Substitutions in an antibody Fv directed at PilZ

The target is pilus assembly protein PilZ from Gemmobacter, possibly a single domain of it: MLAAVPAVADPRITCRGPEGGHLGAGPACSSLTGLLAGRNVVVTLQLTRDEPQALAGRLIWQTTGGMVSGPIVEVTSADRPLDRRAGERLARGLVQVSDLP

The starting Fv has these heavy-chain and light-chain variable domains: VH: QVQLQQPGAELVKPGASVKLSCKASGYTFTDYPMNWVKQRPGQGLEWIGNVYILIDEANYNEKFKNKATLTVDTSSSTAYMQLSSLTSDDSAFYYCVRQKGNKYDYWGQGTLVTVSA VL: EIVMTQAAPSVPVTPGESVSISCRSSKSLLEEGIPISLNWFLQRPGQSPQLLIYRLSNRYSGVPDRFSGSGSETAFTLRTSRVEAEDVGVYYCMQHYELSLTFGSGTKLELK

Modelled complex:
Amino acid sequence: MLAAVPAVADPRITCRGPEGGHLGAGPACSSLTGLLAGRNVVVTLQLTRDEPQALAGRLIWQTTGGMVSGPIVEVTSADRPLDRRAGERLARGLVQVSDLP
Amino acid sequence: QVQLQQPGAELVKPGASVKLSCKASGYTFTDYPMNWVKQRPGQGLEWIGNVYILIDEANYNEKFKNKATLTVDTSSSTAYMQLSSLTSDDSAFYYCVRQKGNKYDYWGQGTLVTVSA
Amino acid sequence: EIVMTQAAPSVPVTPGESVSISCRSSKSLLEEGIPISLNWFLQRPGQSPQLLIYRLSNRYSGVPDRFSGSGSETAFTLRTSRVEAEDVGVYYCMQHYELSLTFGSGTKLELK
Repeated sequence: MLAAVPAVADPRITCRGPEGGHLGAGPACSSLTGLLAGRNVVVTLQLTRDEPQALAGRLIWQTTGGMVSGPIVEVTSADRPLDRRAGERLARGLVQVSDLP
Repeated sequence: QVQLQQPGAELVKPGASVKLSCKASGYTFTDYPMNWVKQRPGQGLEWIGNVYILIDEANYNEKFKNKATLTVDTSSSTAYMQLSSLTSDDSAFYYCVRQKGNKYDYWGQGTLVTVSA
Repeated sequence: EIVMTQAAPSVPVTPGESVSISCRSSKSLLEEGIPISLNWFLQRPGQSPQLLIYRLSNRYSGVPDRFSGSGSETAFTLRTSRVEAEDVGVYYCMQHYELSLTFGSGTKLELK
């Protein structure tokens, strides 16, 4: 007997950031994975800043026409270090602006 | 159809503040960032900043960080830019610009701000 | 801040002529495997800017195929073949490689 395997597309997500960053890529990466669940995409999240008061990055993704880079999103704090919720906000912003397939 | 509606002109005095509006229609306002661009008459374009509306995050060109404040009202689909401590250098057209990914595809008609004693 | 330079402030043209408009960036817009985020806009007299080209070489919807964009790390070109009267205006390049966007100074295309 054969179990039916659902035809569910899973994203392939790679996350990178500067060495020694304040938060690391983990919070944003975890949030991005949740946001893209069930989508057939190949995406890299590239952090470009990871500092106590600024977290920024972009998405880079595959299309049939080649690789595409999205705009940078930056999340900031005026008066205290960013926490893991900044990673969640960054991921939501990146999905909003990136025009993923 | 996408439209960004801006008032045509504002006449203001030096030292005052002005709040410019940009009313969006024809798309879901929160889906796309809004940007603001300055153009002095006969001169080029300068980016002022943006708002990522969904996450309520504003980013600014360092040159305008102490000049401009960007806000939105999602209930009226309107973006705002307040310019403070106006001088003659602030006399310019100010455009709002929708951002869809890498495409800055819809521009308002611009508001001409004139700072005059 | 990335400075975008358009060395030619104006280019006179005859209708039907091909023309190229140059733009240079002060820093490479290419980062390991990342496609170049460079846009071109046209501002016709009395109008707001309109998007022509995004991400170096992609024509925006409704833009005639006589327009093309190309370039490499720091040197970029907008080319239009068979210039028409409606192509008159100021052309701006813009980088979106960094968070803070910057525009070139503009190149005015004007009929002889």

Residues are numbered sequentially along each chain, without an antibody numbering scheme. All structures and outcomes here are computed, with effects inferred by comparing modelled interfaces, and none is measured.

The site combines a target helix, running through Arg89 to Val97, with neighbouring strands and loops. Heavy-chain CDR-H1 and CDR-H2 meet the helix, CDR-H2 also follows target residues 72 to 76, and CDR-H3 reaches target Asp99. The light chain covers target Arg58, Ile60 and much of the stretch from Met67 to Glu74. Each variant is compared with the template, the best design so far, which is initially the starting Fv.

Heavy-chain Leu54→His/light-chain Ser37→Leu gives much poorer predicted binding. In the template, Leu54 of CDR-H2 rests against target Gln96, while Ser37 of CDR-L1 only grazes target Ser69. The variant has no reliably placed complex, so its contacts cannot be read. Either a polar ring at the helix or added bulk in CDR-L1 could be responsible.

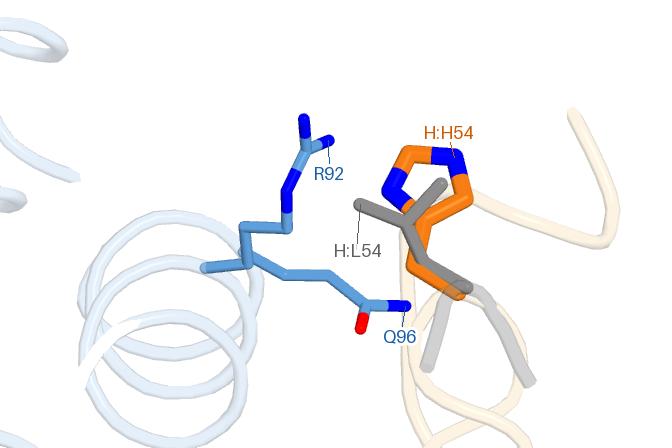
Heavy-chain Leu54→His is shown near target Arg92 and Gln96, with the old side chain gray, the new one orange and target residues blue. Each close-up shows one of several predicted models, with close polar atoms joined by dashes; the text counts only contacts that most of the models share.

The computed affinity of heavy-chain Tyr32→Leu/light-chain Leu99→Phe sinks far below the template's. Tyr32 of CDR-H1 makes only glancing contact with target Gln96, whereas Leu99 of CDR-L3 lies against target Ile72 and Glu74. Again the docking is uncertain. A rigid phenyl ring may fit that surface less well than leucine, but the loss of tyrosine could matter too.

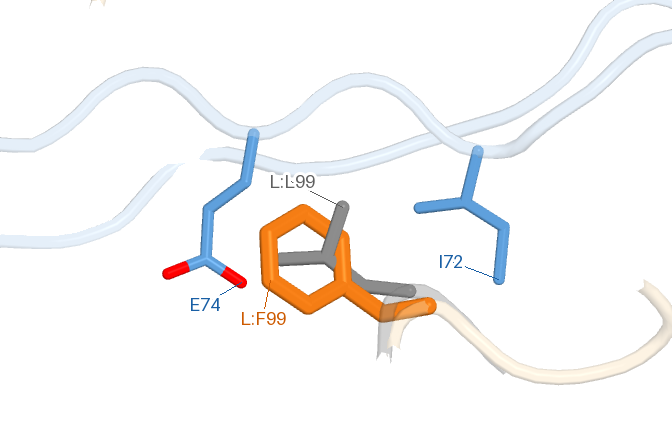
Light-chain Leu99→Phe is shown with target Ile72 and Glu74.

Light-chain Gly33→Asp/Arg55→Lys brings a large predicted loss of affinity. Gly33 has no steady partner, and aspartate there just brushes target Met67. In CDR-L2, Arg55 lies against target Val68, which lysine scarcely reaches. Light-chain Glu31 gains a salt bridge to target Arg58, but light-chain His96 loses its backbone hydrogen bond to that residue. Lysine keeps the charge without arginine's broad, flat tip, so shape may matter here, though replacing glycine may also strain CDR-L1.

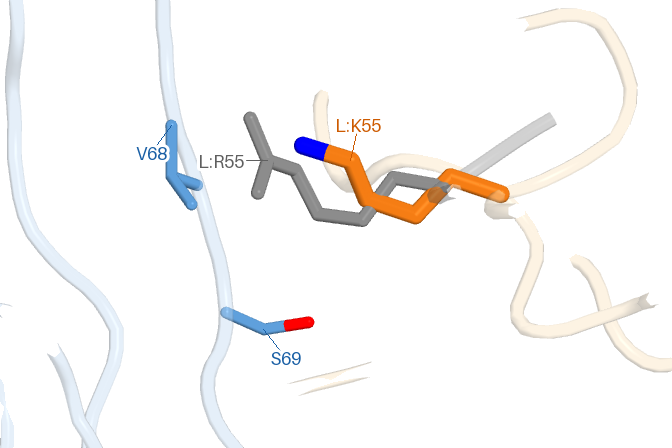
Light-chain Arg55→Lys is shown with target Val68 and Ser69.

Modelled with the target, heavy-chain Leu54→Phe/light-chain Leu99→Pro appears to be a far weaker binder. Both leucines provide packing in the template, heavy-chain Leu54 against target Gln96 and light-chain Leu99 against target Ile72 and Glu74. No trustworthy arrangement emerges without them. Phenylalanine adds bulk and proline constrains the backbone, but their effects cannot be separated.

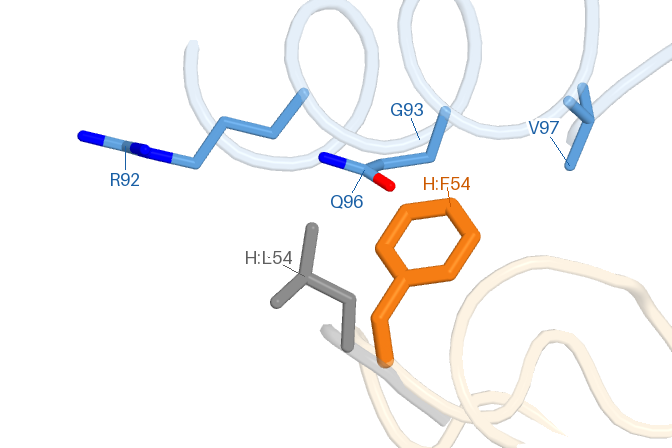
Heavy-chain Leu54→Phe is shown with target Arg92, Gly93, Gln96 and Val97.

For heavy-chain Leu54→His/Gln99→Glu, the prediction is much poorer binding. The leucine on target Gln96 is replaced again, and a negative charge enters CDR-H3 where Gln99 lightly touches target Pro71. This complex also cannot be placed with confidence. Rings at heavy-chain 54 repeatedly accompany this result, which suggests a poor fit, although each comes with another substitution.

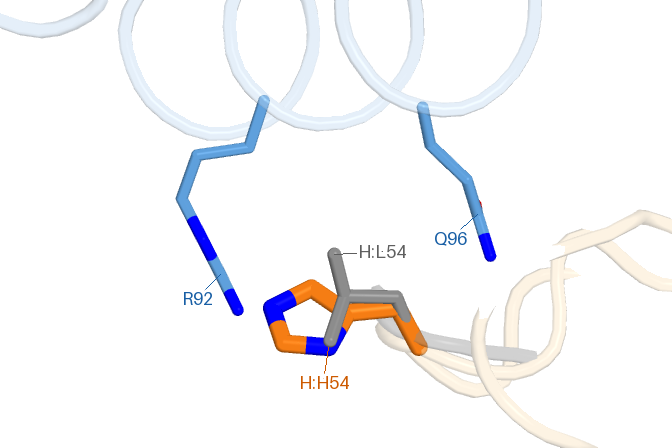
Heavy-chain Leu54→His is shown near target Arg92 and Gln96, with the variant laid onto the template's pose.

Heavy-chain Lys100→Asn/light-chain Ile34→Val falls well below the template in predicted affinity. Lys100 of CDR-H3 lies against target Asp99, and the shorter, neutral asparagine hardly reaches it. Ile34 of CDR-L1 covers target Arg58 and Ile60, while valine keeps only Ile60. Light-chain His96 also loses its backbone hydrogen bond to target Arg58. Thinner contact on both chains may explain the drop.

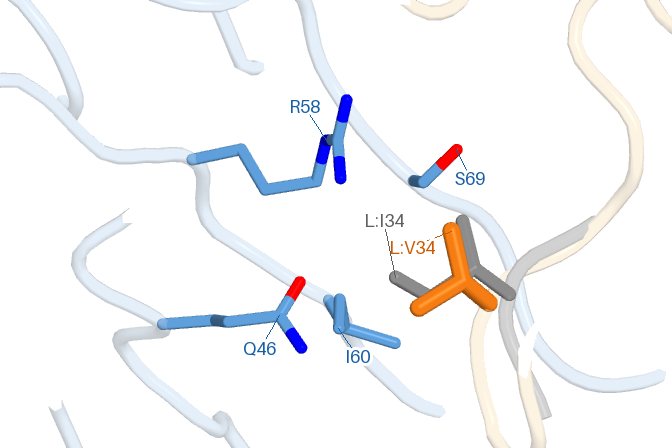
Light-chain Ile34→Val is shown with target Gln46, Arg58, Ile60 and Ser69.

Heavy-chain Asp31→Asn/Gly101→Leu leads to a steep loss in predicted affinity. The backbone of Asp31 in CDR-H1 hydrogen-bonds to target Gln96, but asparagine keeps only a faint contact. Gly101 of CDR-H3 forms a backbone-to-backbone hydrogen bond with target Val97, and leucine trades this for packing on target Ser98 and Asp99. Light-chain Arg55 also comes off target Val68. A large side chain may keep CDR-H3 from approaching closely.

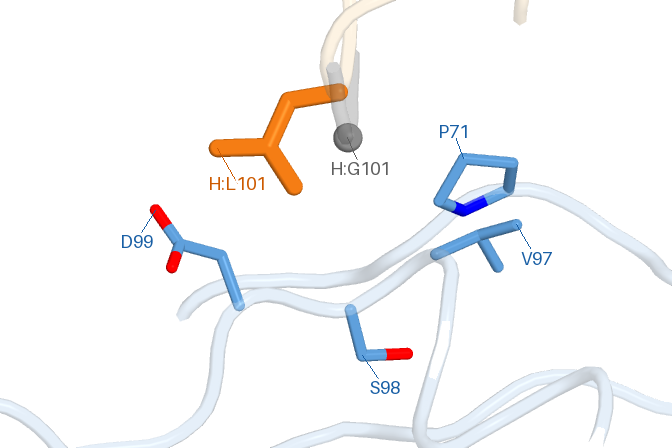
Heavy-chain Gly101→Leu is shown with target Pro71, Val97, Ser98 and Asp99.

The modelled heavy-chain Lys100→Asn/light-chain Glu32→Asp variant seems to be a stronger binder. Asn100 gives up lysine's contact with target Asp99, while Asp32 in CDR-L1 brushes target Arg16 where glutamate has no steady partner. These contacts do little to explain the gain. They do suggest that heavy-chain Lys100 is dispensable, and that its replacement does not by itself account for the earlier drop. Both substitutions enter the template.

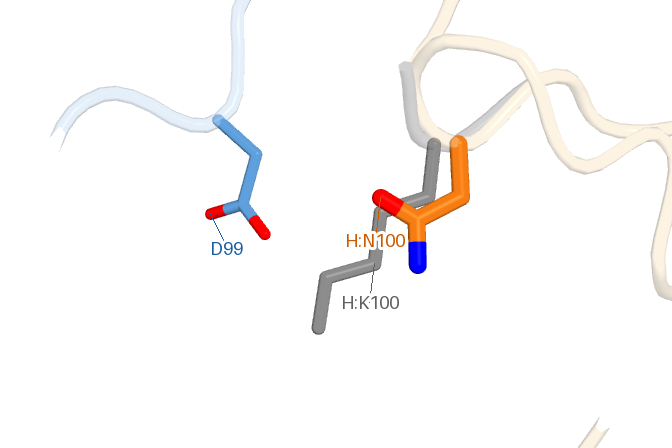
Heavy-chain Lys100→Asn is shown with target Asp99.

With heavy-chain Glu57→Val/light-chain Ile36→Val, binding is predicted to be poorer. Glu57 of CDR-H2 packs against target Val75, hydrogen-bonds to the backbone of target Thr76 and pairs with target Arg89. Valine merely skims target Glu74 and Arg89. In CDR-L1, Val36 picks up target Ser69, where isoleucine has no steady contact. Heavy-chain Lys103 regains a salt bridge to target Asp99, and light-chain Glu31 and Ile34 add packing on target Arg58 and Val68, respectively. More contacts evidently need not mean a better predicted fit.

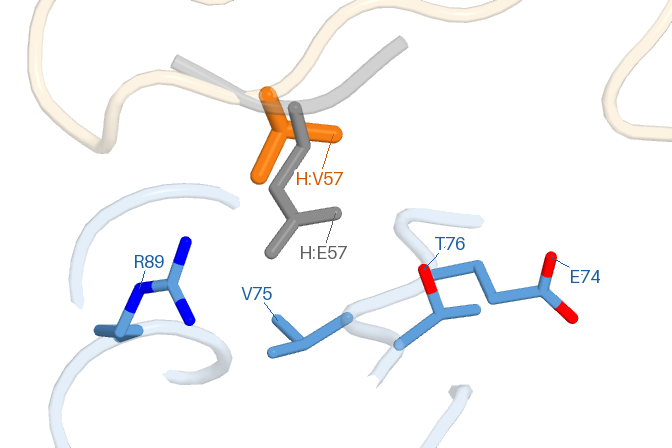
Heavy-chain Glu57→Val is shown with target Glu74, Val75, Thr76 and Arg89.

The expected affinity of heavy-chain Tyr52→Phe/light-chain Ser37→Arg drops below the template's. Without its hydroxyl, position 52 in CDR-H2 loses a hydrogen bond to the backbone of target Ile72, though the ring lies against target Val73 and Val97. Arg37 hydrogen-bonds to target Ser69 and packs against it and target Arg58, where serine has no steady contact. This puts positive charges close together, and repulsion is a plausible cost.

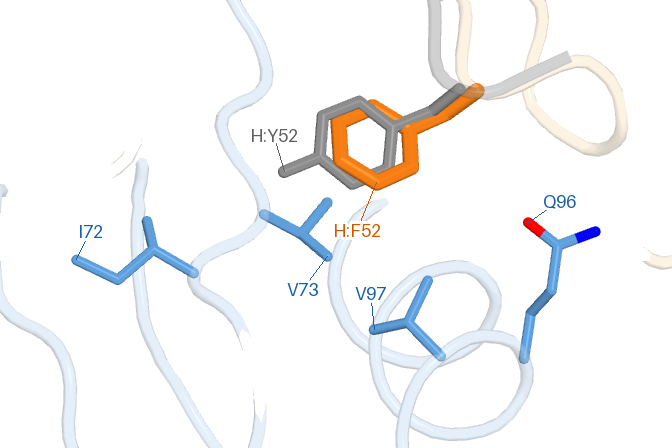
Heavy-chain Tyr52→Phe is shown with target Ile72, Val73, Gln96 and Val97.

Heavy-chain Glu57→Val/Gly101→Ala yields a predicted gain in affinity. Valine again forgoes glutamate's polar bonds, but this time it keeps the packing on target Val75, and the backbone of heavy-chain Asp56 now hydrogen-bonds to target Arg89. Ala101 lightly touches target Asp99 as well as Pro71 and Val97, which glycine already grazes. A methyl group may steady CDR-H3 without leucine's bulk. Since Val57 appears in both a gain and a loss on the same template, its companion substitution seems decisive. Both changes are carried forward.

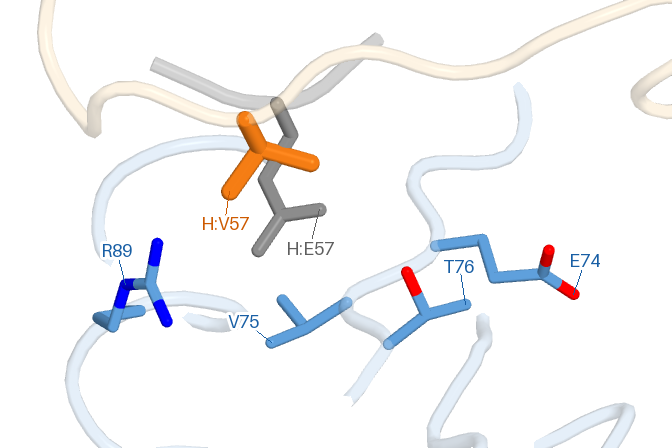
Heavy-chain Glu57→Val is shown with target Glu74, Val75, Thr76 and Arg89.

In the model, heavy-chain Lys103→Gln/light-chain Tyr97→Glu looks like a weaker binder. Neutral glutamine in CDR-H3 loses lysine's salt bridge to target Asp99 and finds no steady replacement. Glu97 in CDR-L3 keeps tyrosine's backbone hydrogen bond to target Arg58 and adds a salt bridge to it. The new pair apparently fails to repay the lost charge or ring, perhaps because charged groups must shed water to meet.

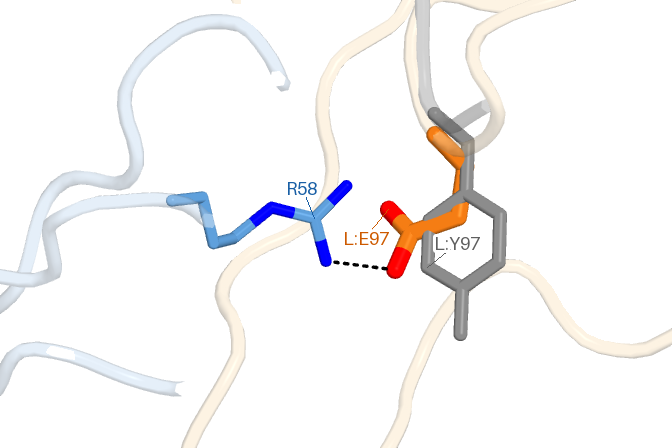
Light-chain Tyr97→Glu is shown with target Arg58.

Light-chain Arg55→Leu/Tyr97→Glu is expected to bind much more poorly. Glu97 makes the same bonds to target Arg58, but Leu55 loses arginine's hold on target Val68. Packing on target Glu74 passes from light-chain Leu99 to heavy-chain Asn59. Because this variant shares its template and Glu97 with the previous one, Arg55→Leu appears costlier than heavy-chain Lys103→Gln. Together with the lysine result at light-chain 55, this suggests that neither charge nor hydrophobicity alone replaces arginine.

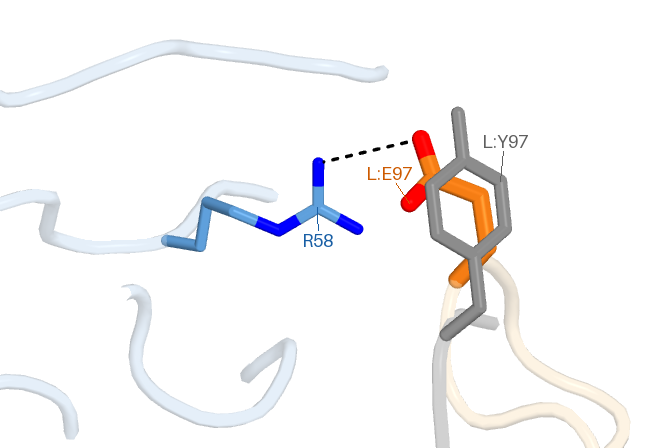
Light-chain Tyr97→Glu is shown beside target Arg58.

Heavy-chain Asp31→Ala/Leu54→Asn is predicted to have lower affinity than the template. Ala31 preserves the backbone hydrogen bond to target Gln96. Asn54 still lies against that glutamine, as leucine does, and adds a hydrogen bond to it. The contacts therefore do not explain the decline, though leucine's nonpolar surface or aspartate's charge may be missed.

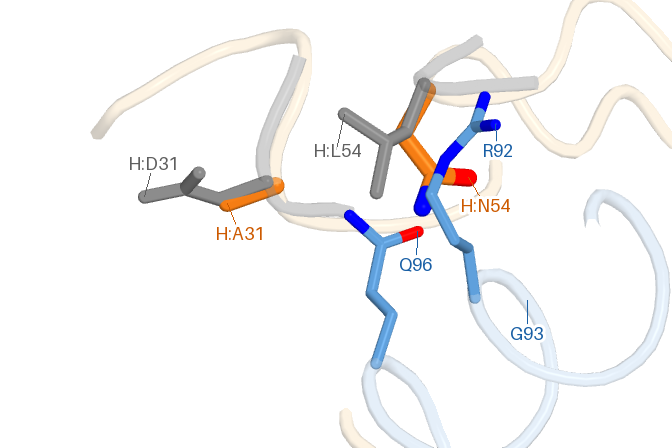
Heavy-chain Leu54→Asn and Asp31→Ala are shown with target Arg92, Gly93 and Gln96.

Heavy-chain Tyr52→Ile/light-chain Ile34→Val produces a gain in predicted affinity. Ile52 keeps the packing on target Val73 but gives up target Val97 and the hydrogen bond to the target Ile72 backbone, so that bond seems dispensable. Val34 settles against target Arg58, whereas isoleucine in this template only skims target Ile60 and Ser69. The backbone of light-chain Asp32 gains a hydrogen bond to target Gln46, while heavy-chain Ile55 and Val57 lose packing on target Arg89 and Val75, respectively. The smaller side chains may let the Fv reseat, which would help explain why Val34 fares differently than before. Both substitutions join the template.

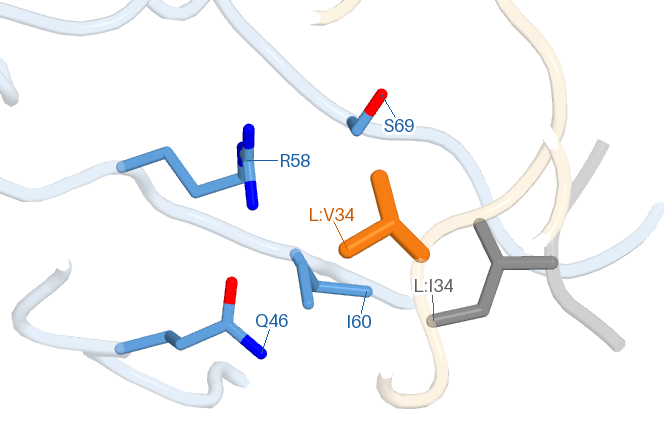
Light-chain Ile34→Val is shown with target Gln46, Arg58, Ile60 and Ser69, with the old binder laid onto the new pose.

Once modelled, heavy-chain Leu54→Ile/light-chain Pro35→Leu appears to bind far more weakly. Ile54 keeps leucine's contact with target Gln96. Pro35 of CDR-L1 packs against target Ile60, Met67 and Val68, with a backbone hydrogen bond to target Ser69. Leucine loses that packing and instead makes backbone-to-backbone bonds with target Met67 and Ser69. Heavy-chain Pro33 shifts from target Val97 to Gln96, and heavy-chain Asn59 and Asn102 lose hydrogen bonds to the target backbone, despite some new packing elsewhere. The ring of light-chain Pro35 may set the loop shape on which the wider fit depends.

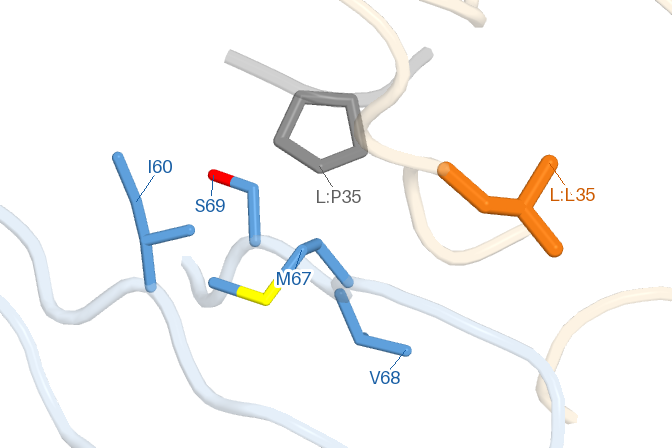
Light-chain Pro35→Leu is shown with target Ile60, Met67, Val68 and Ser69.

The best design overall carries heavy-chain Tyr52→Ile/Glu57→Val/Lys100→Asn/Gly101→Ala and light-chain Glu32→Asp/Ile34→Val. Its interface is confidently modelled, and its predicted binding is far better than that of the starting Fv.

Its sequences are: VH: QVQLQQPGAELVKPGASVKLSCKASGYTFTDYPMNWVKQRPGQGLEWIGNVIILIDVANYNEKFKNKATLTVDTSSSTAYMQLSSLTSDDSAFYYCVRQNANKYDYWGQGTLVTVSA VL: EIVMTQAAPSVPVTPGESVSISCRSSKSLLEDGVPISLNWFLQRPGQSPQLLIYRLSNRYSGVPDRFSGSGSETAFTLRTSRVEAEDVGVYYCMQHYELSLTFGSGTKLELK

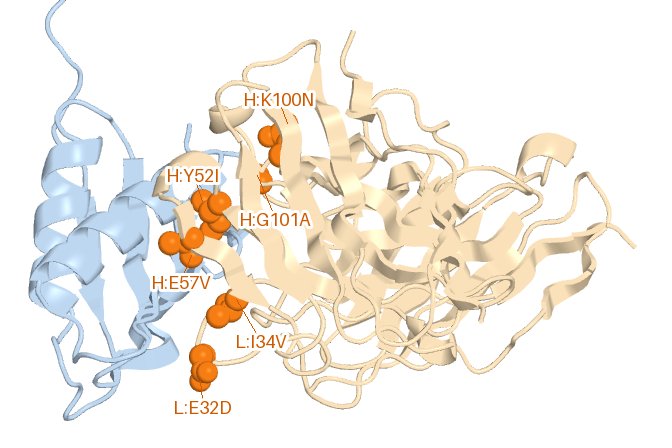
The whole final complex is shown with the target pale blue, the binder pale orange and side chains that differ from the start as orange spheres.

Against this target, the predictions favor compact side chains and backbone hydrogen bonds, with the caution that every substitution is tested in a pair. At the target helix, they favor heavy-chain Leu54 on Gln96, Pro33 on Val97 and Ile55 on Arg92 and Gly93. The backbones of heavy-chain Thr30 and Asp31 hold target Gln96, and those of Ile55 and Asp56 hold target Arg89. Heavy-chain 52 suits an aliphatic residue on target Val73, and 101 a small one beside target Asp99, while heavy-chain Asn59 and Asn102 bond to the target backbone at Glu74 and Ser69.

On the light chain, they favor Pro35 over the target strands, Val34 on target Arg58, Leu99 on target Ile72 and Glu74, and Asp32 with its backbone bonded to target Arg16 and Gln46. Light-chain Arg55 is worth keeping, since in the final model it packs on target Trp61 and Val68, bonds to the Ser69 backbone and pairs with Asp99. The predictions argue against rings at heavy-chain 54, bulk at heavy-chain 101, replacing light-chain Pro35, Arg55 or Leu99, and placing positive charge beside target Arg58. They also discourage trading light-chain Tyr97 for a salt bridge, since no variant that adds one to target Arg58 is predicted to bind better.